The target is the Zn-ribbon domain-containing OB-fold protein from Nitrospirota, and the sequence shown may be one domain of it. The binder is a nanobody, which meets its target mainly through three loops, CDR1, CDR2 and CDR3. Residues are numbered sequentially along each chain as shown, not by an antibody scheme.

Target sequence: MARKKKEPRPDVVPFEIPDRIEMNYRYSYGGISPFFRAIKEEANLLGSRCARCKKTYLPPRINCSQCYRPTKWVPLGNEGTVITCTTVYYATSRFFSKTPFVCAYIRVDGADTLLLQNIILDDVTQARPGIRVRALFRPERKGEMADFYFVPV

Starting design: QVQLQESGGGLVMTGGSLRLSCAVSGRIPAYAIMAWFRQAPGKEREFVSGMAWYDGTTYSADSVKDRFTISRDKTKNTVYLQMNSLKPEDTAVYYCAAVDPYGITLSNLEEGVKYWGQGTQVTVSS

The predicted pose of the binder on its target:
Amino acid sequence: MARKKKEPRPDVVPFEIPDRIEMNYRYSYGGISPFFRAIKEEANLLGSRCARCKKTYLPPRINCSQCYRPTKWVPLGNEGTVITCTTVYYATSRFFSKTPFVCAYIRVDGADTLLLQNIILDDVTQARPGIRVRALFRPERKGEMADFYFVPV
Amino acid sequence: QVQLQESGGGLVMTGGSLRLSCAVSGRIPAYAIMAWFRQAPGKEREFVSGMAWYDGTTYSADSVKDRFTISRDKTKNTVYLQMNSLKPEDTAVYYCAAVDPYGITLSNLEEGVKYWGQGTQVTVSS
């Protein structure tokens, strides 16, 4: 039985093209810039309050989520309560804190919403809902969420 | 209770290097900043370099930030200051300190010091 030879299809041989994309951005926080300015310049947590609904947001919102009216800025304290938390054992580059670390939803006193932030503990097994925490701000701040974290009171 | 003991000071020529060690007896809280300060004769004590204990973020005074490097060995509970390209102006007693950073900025970091070491002399000769 004669076997007809067909031209094989051309092999697709991948080749590598080294490339690098770097971008620099300048951006604004827009209407919530006062929150980040308070972190950077005052080491303080700045919430926002809807006068009509009497609801205080932290993180702040420009407009109330219920009635959509503009909110007003209100300083908050640095203490709060852990509502829920989890231990993180692996993180991406933006979280190049040493693992493990605790990430939590915290209700800061005076706020009606929850703030997601890291808790720094000597022993991560001590993190649980209900513990009291306080914000600690880094001595050098850039106006970003990484400028502070929470510790047990 | 935390106790701090510096070592590694001495006499060195301009351009030389020294490594200071700070052995910590006791537990360093995760939120603490471990820092080096120095005091030259007749001058106020000044911040040199510090490290946030939890994540290793470092801070340095502008006068030393290209020459001095703070580091640690968590297994030995020890903080180091590598001092390179030493100048006569670096002559001082160097102190290790444990700092509670609550309410503190870099410009007043000394106000948060809870524990001081005894100090180690560094002398840089011409």

Every structure and every binding outcome described here is computed; none is a laboratory measurement.

In its modelled pose, the starting design covers a patch made of target strand residues R134 to F137, Y149 and V151, together with nearby loops that include I120, D122 and the stretch from R138 to R141. The patch mixes greasy surface with several positive charges. From CDR1, the binder's A30 makes a backbone H-bond to the target's D122, Y31 rests on L136 and V151, and I33 sits against P139. From CDR2, Y54 covers I120, D55 forms a salt bridge with R138, and Y59 lies over P139 and E140. From CDR3, P101 and Y102 meet L136, with Y102 also against R134, while L106 covers P139 and E140 and pairs with P139 backbone to backbone. One awkward spot is the binder's framework residue R72, which sits near the target's K98, positive beside positive.

Does Y54L + Y59Q + I104V, two changes in CDR2 and one in CDR3, disrupt the binder's association with the target?

Result: Yes, association is predicted to be strongly disrupted, and the parent stays as it is. In the parent, Y54 covers the target's I120, Y59 lies on P139 and E140, and I104 only grazes P139. The mutant has no reliable modelled placement, so there are no new contacts to compare. A likely factor is the loss of two aromatic rings from CDR2, though the three changes are not separated.

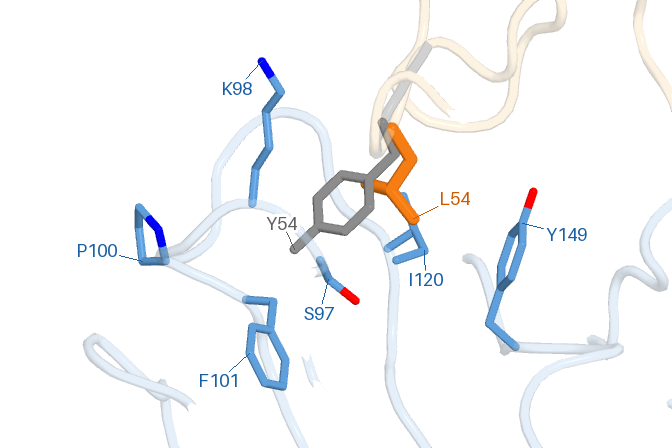
Close-up of Y54L, with the old side chain in gray, the new one in orange and target residues including I120, K98 and Y149 in blue, the mutant being laid onto the earlier design's pose. Only one of the repeated predictions is pictured each time, with dashes for its possible hydrogen bonds; some don't hold up in repeat predictions, and the text doesn't count them.

Would D55W + L109Y, one change in CDR2 and one in CDR3, help or hurt the interaction with the target?

Result: Hurt, and by a large margin in the prediction; the parent is kept. D55 holds a salt bridge with the target's R138, while L109 makes only slight contact with P139. Again the model gives no dependable pose for the mutant. W55 cannot replace the negative charge that D55 offers R138, which probably matters, but the part played by L109Y remains unknown.

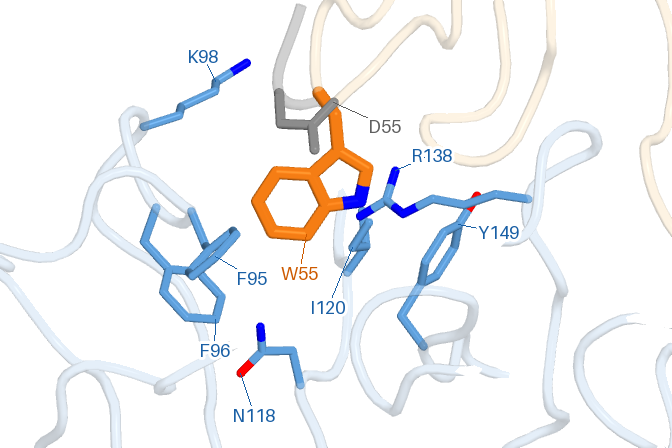
Close-up of D55W, with target residues including R138, I120 and Y149.

In terms of binding, is the T57I mutant, changed at one CDR2 position, an improvement or a regression over the parent?

Result: An improvement, by prediction, and T57I is carried forward into the new parent. Position 57 lies at the edge of the target's R138 and touches it only lightly, before and after. The one recorded gain is elsewhere, where the binder's L109 now settles against P139. I57 is greasier than T57, which may suit its surroundings, but the contacts explain little of the gain.

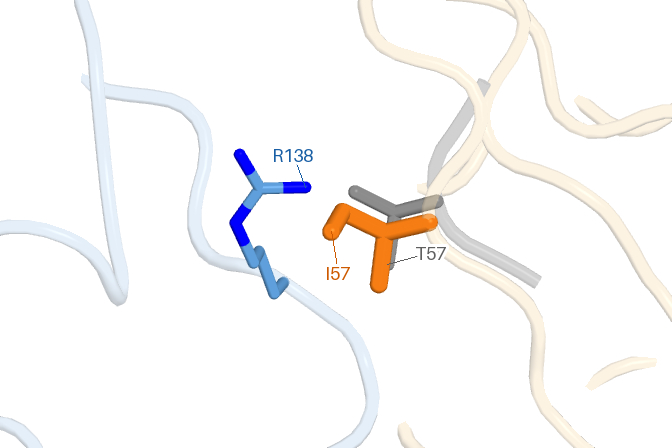
Close-up of T57I beside the target's R138.

Does A52V + Y59E, a pair of changes in CDR2, disrupt the binder's association with the target?

Result: Yes, the predicted association is badly disrupted, and the parent does not change. A52 has only a light touch on the target's R138, whereas Y59 covers P139 and E140. No trustworthy pose emerges for the mutant. E59 would give up an aromatic ring and bring a negative charge near the target's own negative E140, a plausible reason for trouble, although A52V may contribute too.

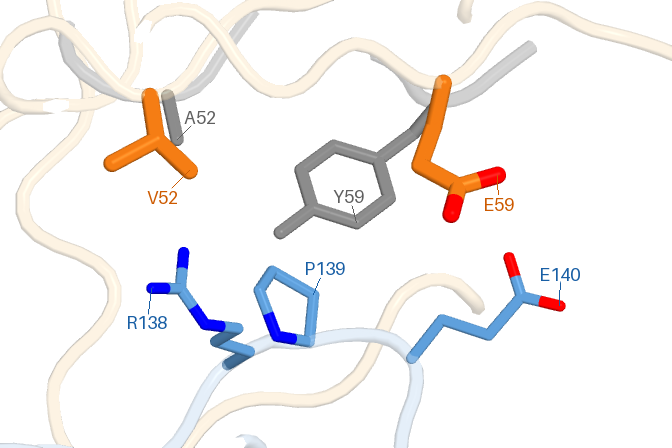
Close-up of Y59E and A52V, with the target's R138, P139 and E140.

Would Y54F + I104N, one change in CDR2 and one in CDR3, help or hurt the interaction with the target?

Result: Help, according to the prediction, and both changes enter the new parent. Where Y54 covers only I120, F54 reaches I120, R138 and Y149 on the target. I104 merely brushes P139, while N104 makes a backbone H-bond to R141. Y59 also gains an H-bond to R138, and D100 a salt bridge with R134. There is a price: Y102 leaves R134 and L136, and L106 loses its backbone pairing with P139. The greasier ring of F54 plausibly suits I120 and Y149, but the pair shares the credit.

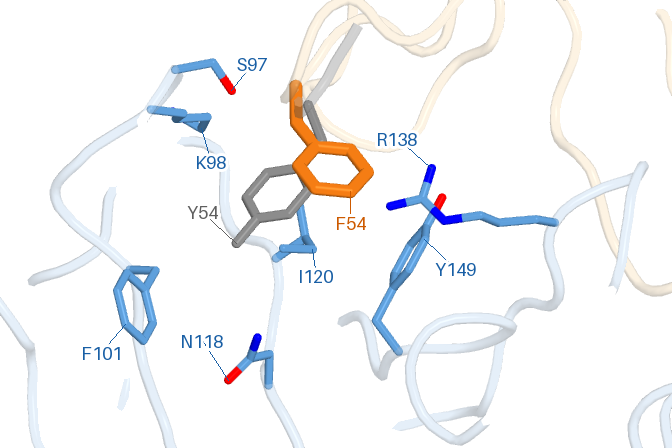
Close-up of Y54F, with target residues including I120, R138 and Y149.

In terms of binding, is the A52S + F54Y + N104I mutant, with two changes in CDR2 and one in CDR3, an improvement or a regression over the parent?

Result: A regression, and a large one in the prediction, so the parent stands. Y54 keeps I120 but leaves the target's R138 and Y149, and I104 falls back to a slight touch on P139. The Y59 H-bond to R138 and the D100 salt bridge with R134 vanish too. S52 lightly meets R138 and Y149, and L106 regains its backbone pairing with P139, yet neither offsets the loss. Weaker polar and charged contact with the target's arginines may be part of the cause; the share of each change is unresolved.

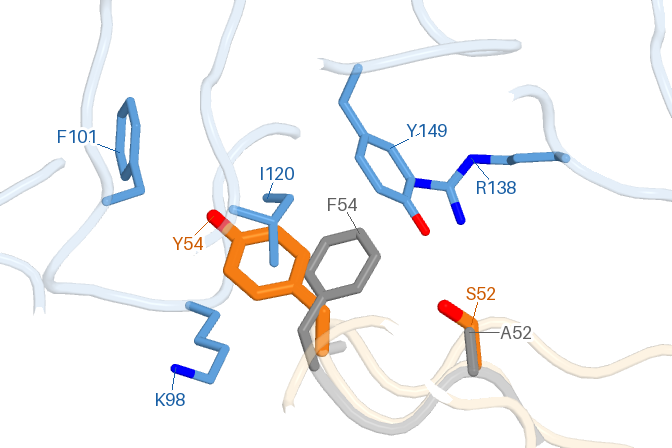
Close-up of F54Y and A52S, with target residues including I120, R138 and Y149.

Does A52D + G103N + N108K, one change in CDR2 and two in CDR3, disrupt the binder's association with the target?

Result: No, association is predicted to be essentially unaffected, and the parent is retained. D52 forms a salt bridge with the target's R138, which A52 only grazes. N103 packs against L136 and F137 and its side chain H-bonds to the backbone of F137, where G103 makes only faint contact. K108, like N108, has no steady contact. Against these gains, Y59 loses its H-bond to R138, D100 its salt bridge with R134, and N104 its backbone H-bond to R141. New and lost polar contacts may roughly cancel.

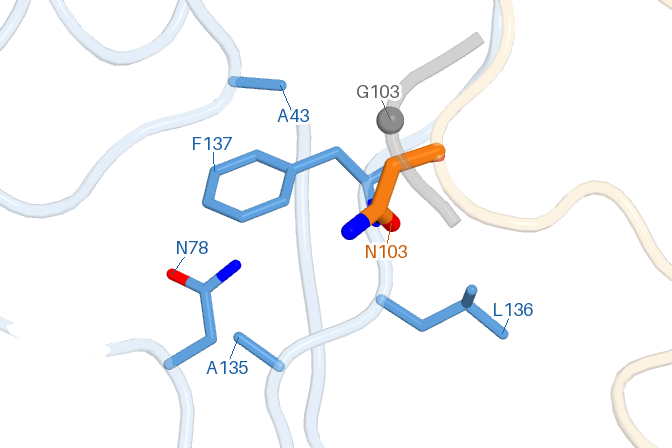
Close-up of G103N in this mutant, with target residues including A43, L136 and F137.

Would Y59F, a single change in CDR2, help or hurt the interaction with the target?

Result: Hurt, in the prediction, and the parent keeps Y59. This change removes only the hydroxyl group of the side chain. Y59 H-bonds to the target's R138 and lies on P139 and E140; F59 keeps P139 alone. Nearby, L106 also loses its packing on E140. The missing hydroxyl is a reasonable explanation, since F cannot make the side-chain H-bond that Y makes here.

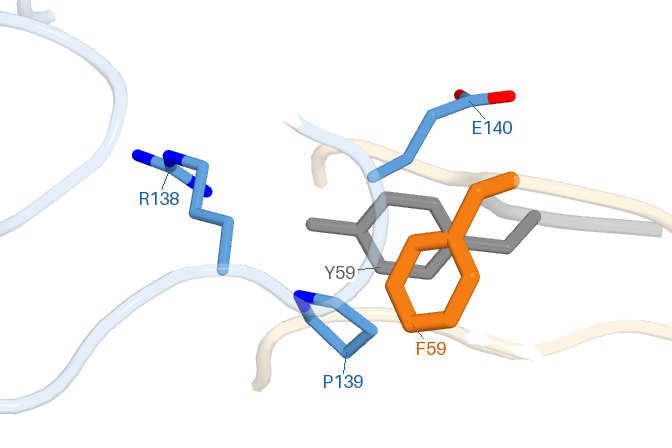
Close-up of Y59F, with the target's R138, P139 and E140.

In terms of binding, is the I57L + L106Q mutant, changed once in CDR2 and once in CDR3, an improvement or a regression over the parent?

Result: A regression, with a large predicted loss, and the parent is unchanged. L57 actually gains packing on the target's R138, and Y102 returns to R134 and L136. But L106, which covers P139 and E140, becomes a Q106 that only skims R141, and N104 loses its backbone H-bond to R141. Polar Q is probably a poor substitute for greasy L against P139, though I57L is not tested apart from it.

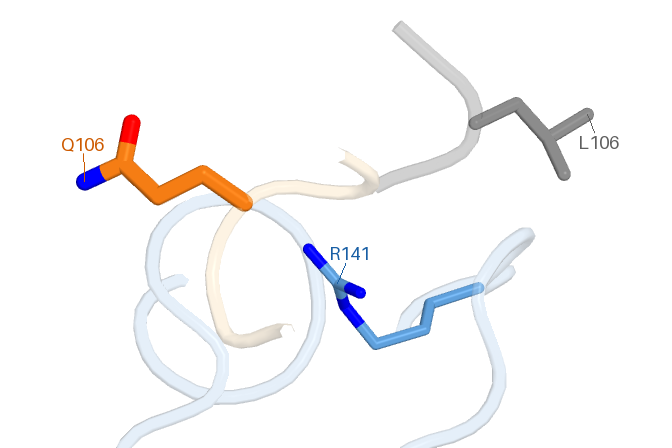
Close-up of L106Q near the target's R141, with the old binder laid onto the new pose.

Does D55E, a lone change in CDR2, disrupt the binder's association with the target?

Result: Yes, association is predicted to be disrupted, and D55 stays in the parent. E55 keeps the salt bridge with the target's R138 and even packs on I120. Meanwhile F54 leaves Y149 and Y59 loses its H-bond to R138. Both acids carry the same charge, so size is the plain difference: the longer E may crowd its neighbors.

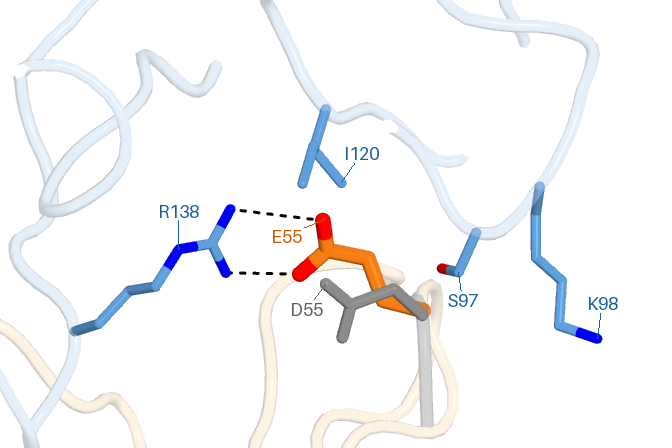
Close-up of D55E, with the target's S97, K98, I120 and R138.

Would A52D + D100N + G103N, one change in CDR2 and two in CDR3, help or hurt the interaction with the target?

Result: Help, the prediction says, and all three changes pass into the new parent. D52 gains a salt bridge with the target's R138. N103 packs on A43 and F137, and its side chain H-bonds to the backbone of F137. L106 recovers its backbone pairing with P139. N100 gives up the salt bridge D100 had with R134, F54 leaves Y149, and Y59 loses its H-bond to R138, so those losses are evidently tolerable in this setting. The added charge opposite R138 is a likely contributor, but the trio cannot be divided.

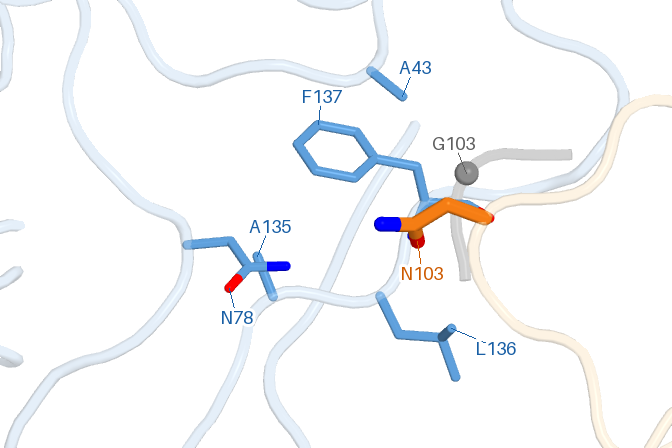
Close-up of G103N alongside A52D and D100N, with target residues including A43, L136 and F137.

In terms of binding, is the W53R mutant, altered at one CDR2 position, an improvement or a regression over the parent?

Result: Neither; it is predicted to perform on par, and the parent keeps W53. Neither W53 nor R53 has a steady contact with the target, and no other contact is recorded as changing. A large swap from an aromatic side chain to a charged one therefore matters little here, probably because the position lies away from the target.

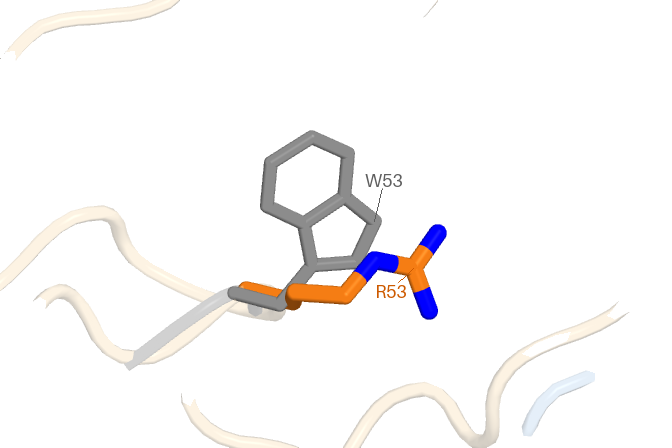
Close-up of W53R, where no target residue is near enough to be drawn.

Does Y31F + N103G, one change in CDR1 and one in CDR3, disrupt the binder's association with the target?

Result: Yes, the prediction shows association disrupted, and neither change is kept. F31 stays on the target's L136 and V151 just as Y31 does. The visible loss is at position 103: N103 packs on A43 and F137 and H-bonds to the backbone of F137, while G103 is left with faint contact. G has no side chain to make that H-bond, which probably accounts for some of the loss, but an effect of Y31F cannot be excluded.

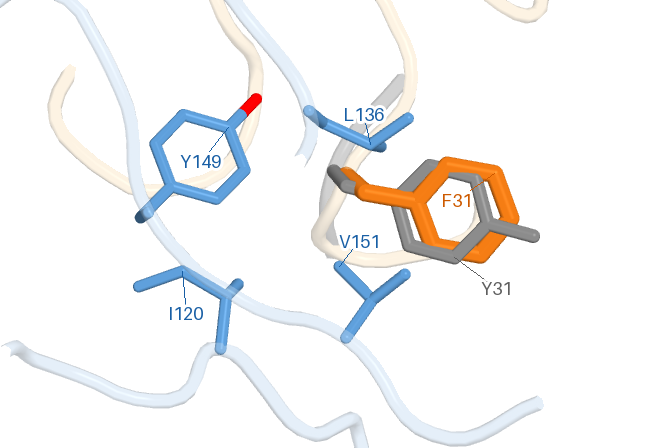
Close-up of Y31F, with the target's I120, L136, Y149 and V151.

Would Y31W + G56P + L106D, with one change in each of the three loops, help or hurt the interaction with the target?

Result: Hurt, with a large predicted drop, and the parent remains. Y31 rests on the target's L136 and V151, G56 has no steady contact, and L106 covers P139 and E140 while pairing with P139 through its backbone. The mutant cannot be placed with any confidence. D106 would trade greasy contact for a negative charge near the target's E140, a likely problem, but the three changes are not disentangled.

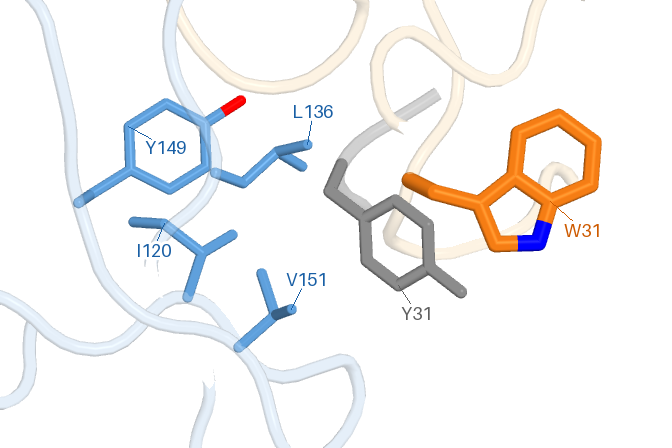
Close-up of Y31W laid onto the earlier design's pose, with the target's I120, L136, Y149 and V151.

In terms of binding, is the W53R + Y102L + N108K mutant, with one change in CDR2 and two in CDR3, an improvement or a regression over the parent?

Result: An improvement, as predicted, and all three changes join the new parent. Oddly, none of the new side chains holds a steady contact, and L102 even gives up the packing of Y102 on the target's R134. The gains lie elsewhere: F54 returns to Y149, and the N103 side chain adds an H-bond to the backbone of A135. The binder's K74 also comes near K98, an unfavorable pairing of like charges. W53R alone made little difference, so the benefit probably needs Y102L, N108K or the combination; the contacts do not say which.

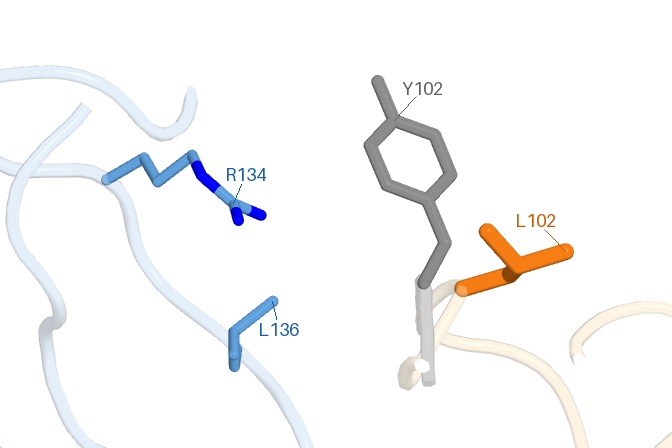
Close-up of Y102L, with the target's R134 and L136.

Does D52E + F54H, a pair of changes in CDR2, disrupt the binder's association with the target?

Result: No, association is predicted to be about the same, and the parent keeps D52 and F54. E52 maintains the salt bridge with the target's R138, and H54 still packs on I120 and Y149. The likely reason is that each change preserves the key chemistry, an acid at 52 and an aromatic ring at 54.

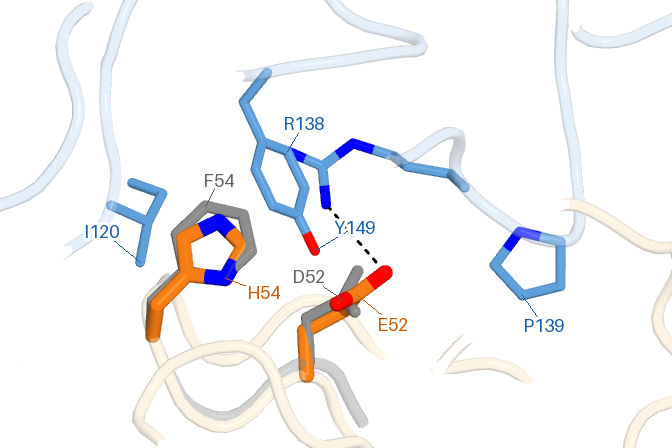
Close-up of F54H and D52E, with the target's I120, R138, P139 and Y149.

Would I28K, a single change in CDR1, help or hurt the interaction with the target?

Result: Hurt, and the predicted loss is large, so I28 stays. I28 only lightly touches the target's D122, and K28 has no steady contact at all, despite its opposite charge. Nearby, A30 loses both its backbone H-bond to D122 and its packing there, and Y31 leaves L136. New contacts from D52 to Y149, F54 to V151 and D55 to I120 do not make up for this. Replacing a greasy side chain with a charged one may unsettle CDR1.

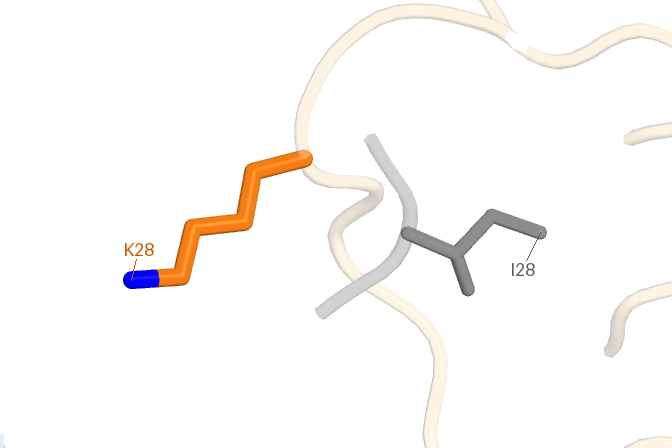
Close-up of I28K, with the old binder laid onto the new pose and no target residue near enough to be drawn.

The parent left standing is the best design overall, and it is predicted to bind far better than the starting design.

Final design: QVQLQESGGGLVMTGGSLRLSCAVSGRIPAYAIMAWFRQAPGKEREFVSGMDRFDGITYSADSVKDRFTISRDKTKNTVYLQMNSLKPEDTAVYYCAAVNPLNNTLSKLEEGVKYWGQGTQVTVSS

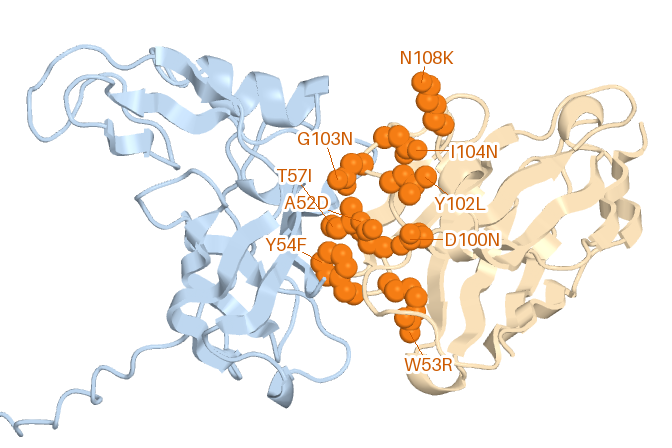
The whole final complex, with the target in pale blue, the binder in pale orange and the side chains that differ from the start as orange spheres.

What does this target want from a binder? The predictions favor negative charge from CDR2 facing the target's R138. At 55, D is preferred to the longer E, while at 52 either acid seems acceptable. Position 54 favors an aromatic ring over I120 and Y149: F came in with a winning pair, and H held level alongside D52E. Position 59 favors Y over P139 and E140; losing just its hydroxyl hurt, and the mutants with Q or E there fared far worse, though in company with other changes.

In CDR3, the predictions favor greasy L at 106 against P139, since both mutants with a polar or charged replacement lost heavily. They also favor N at 103, whose side chain reaches the target's backbone, and N at 104, whose own backbone reaches R141. All of these were tested only in combinations. In CDR1, I28 is best left alone, and Y31 offers an aromatic surface for L136 and V151, although its replacements were never tried singly.

What to avoid follows from this: losing the ring at 59, lengthening the acid at 55, or placing a charge at 28. Not every gain shows up as a contact, either. I57 helped while barely touching the target, and the gain that came with R53, L102 and K108 has no direct explanation. The positive charges at R72 and K74 near the target's K98 remain an untested weak point.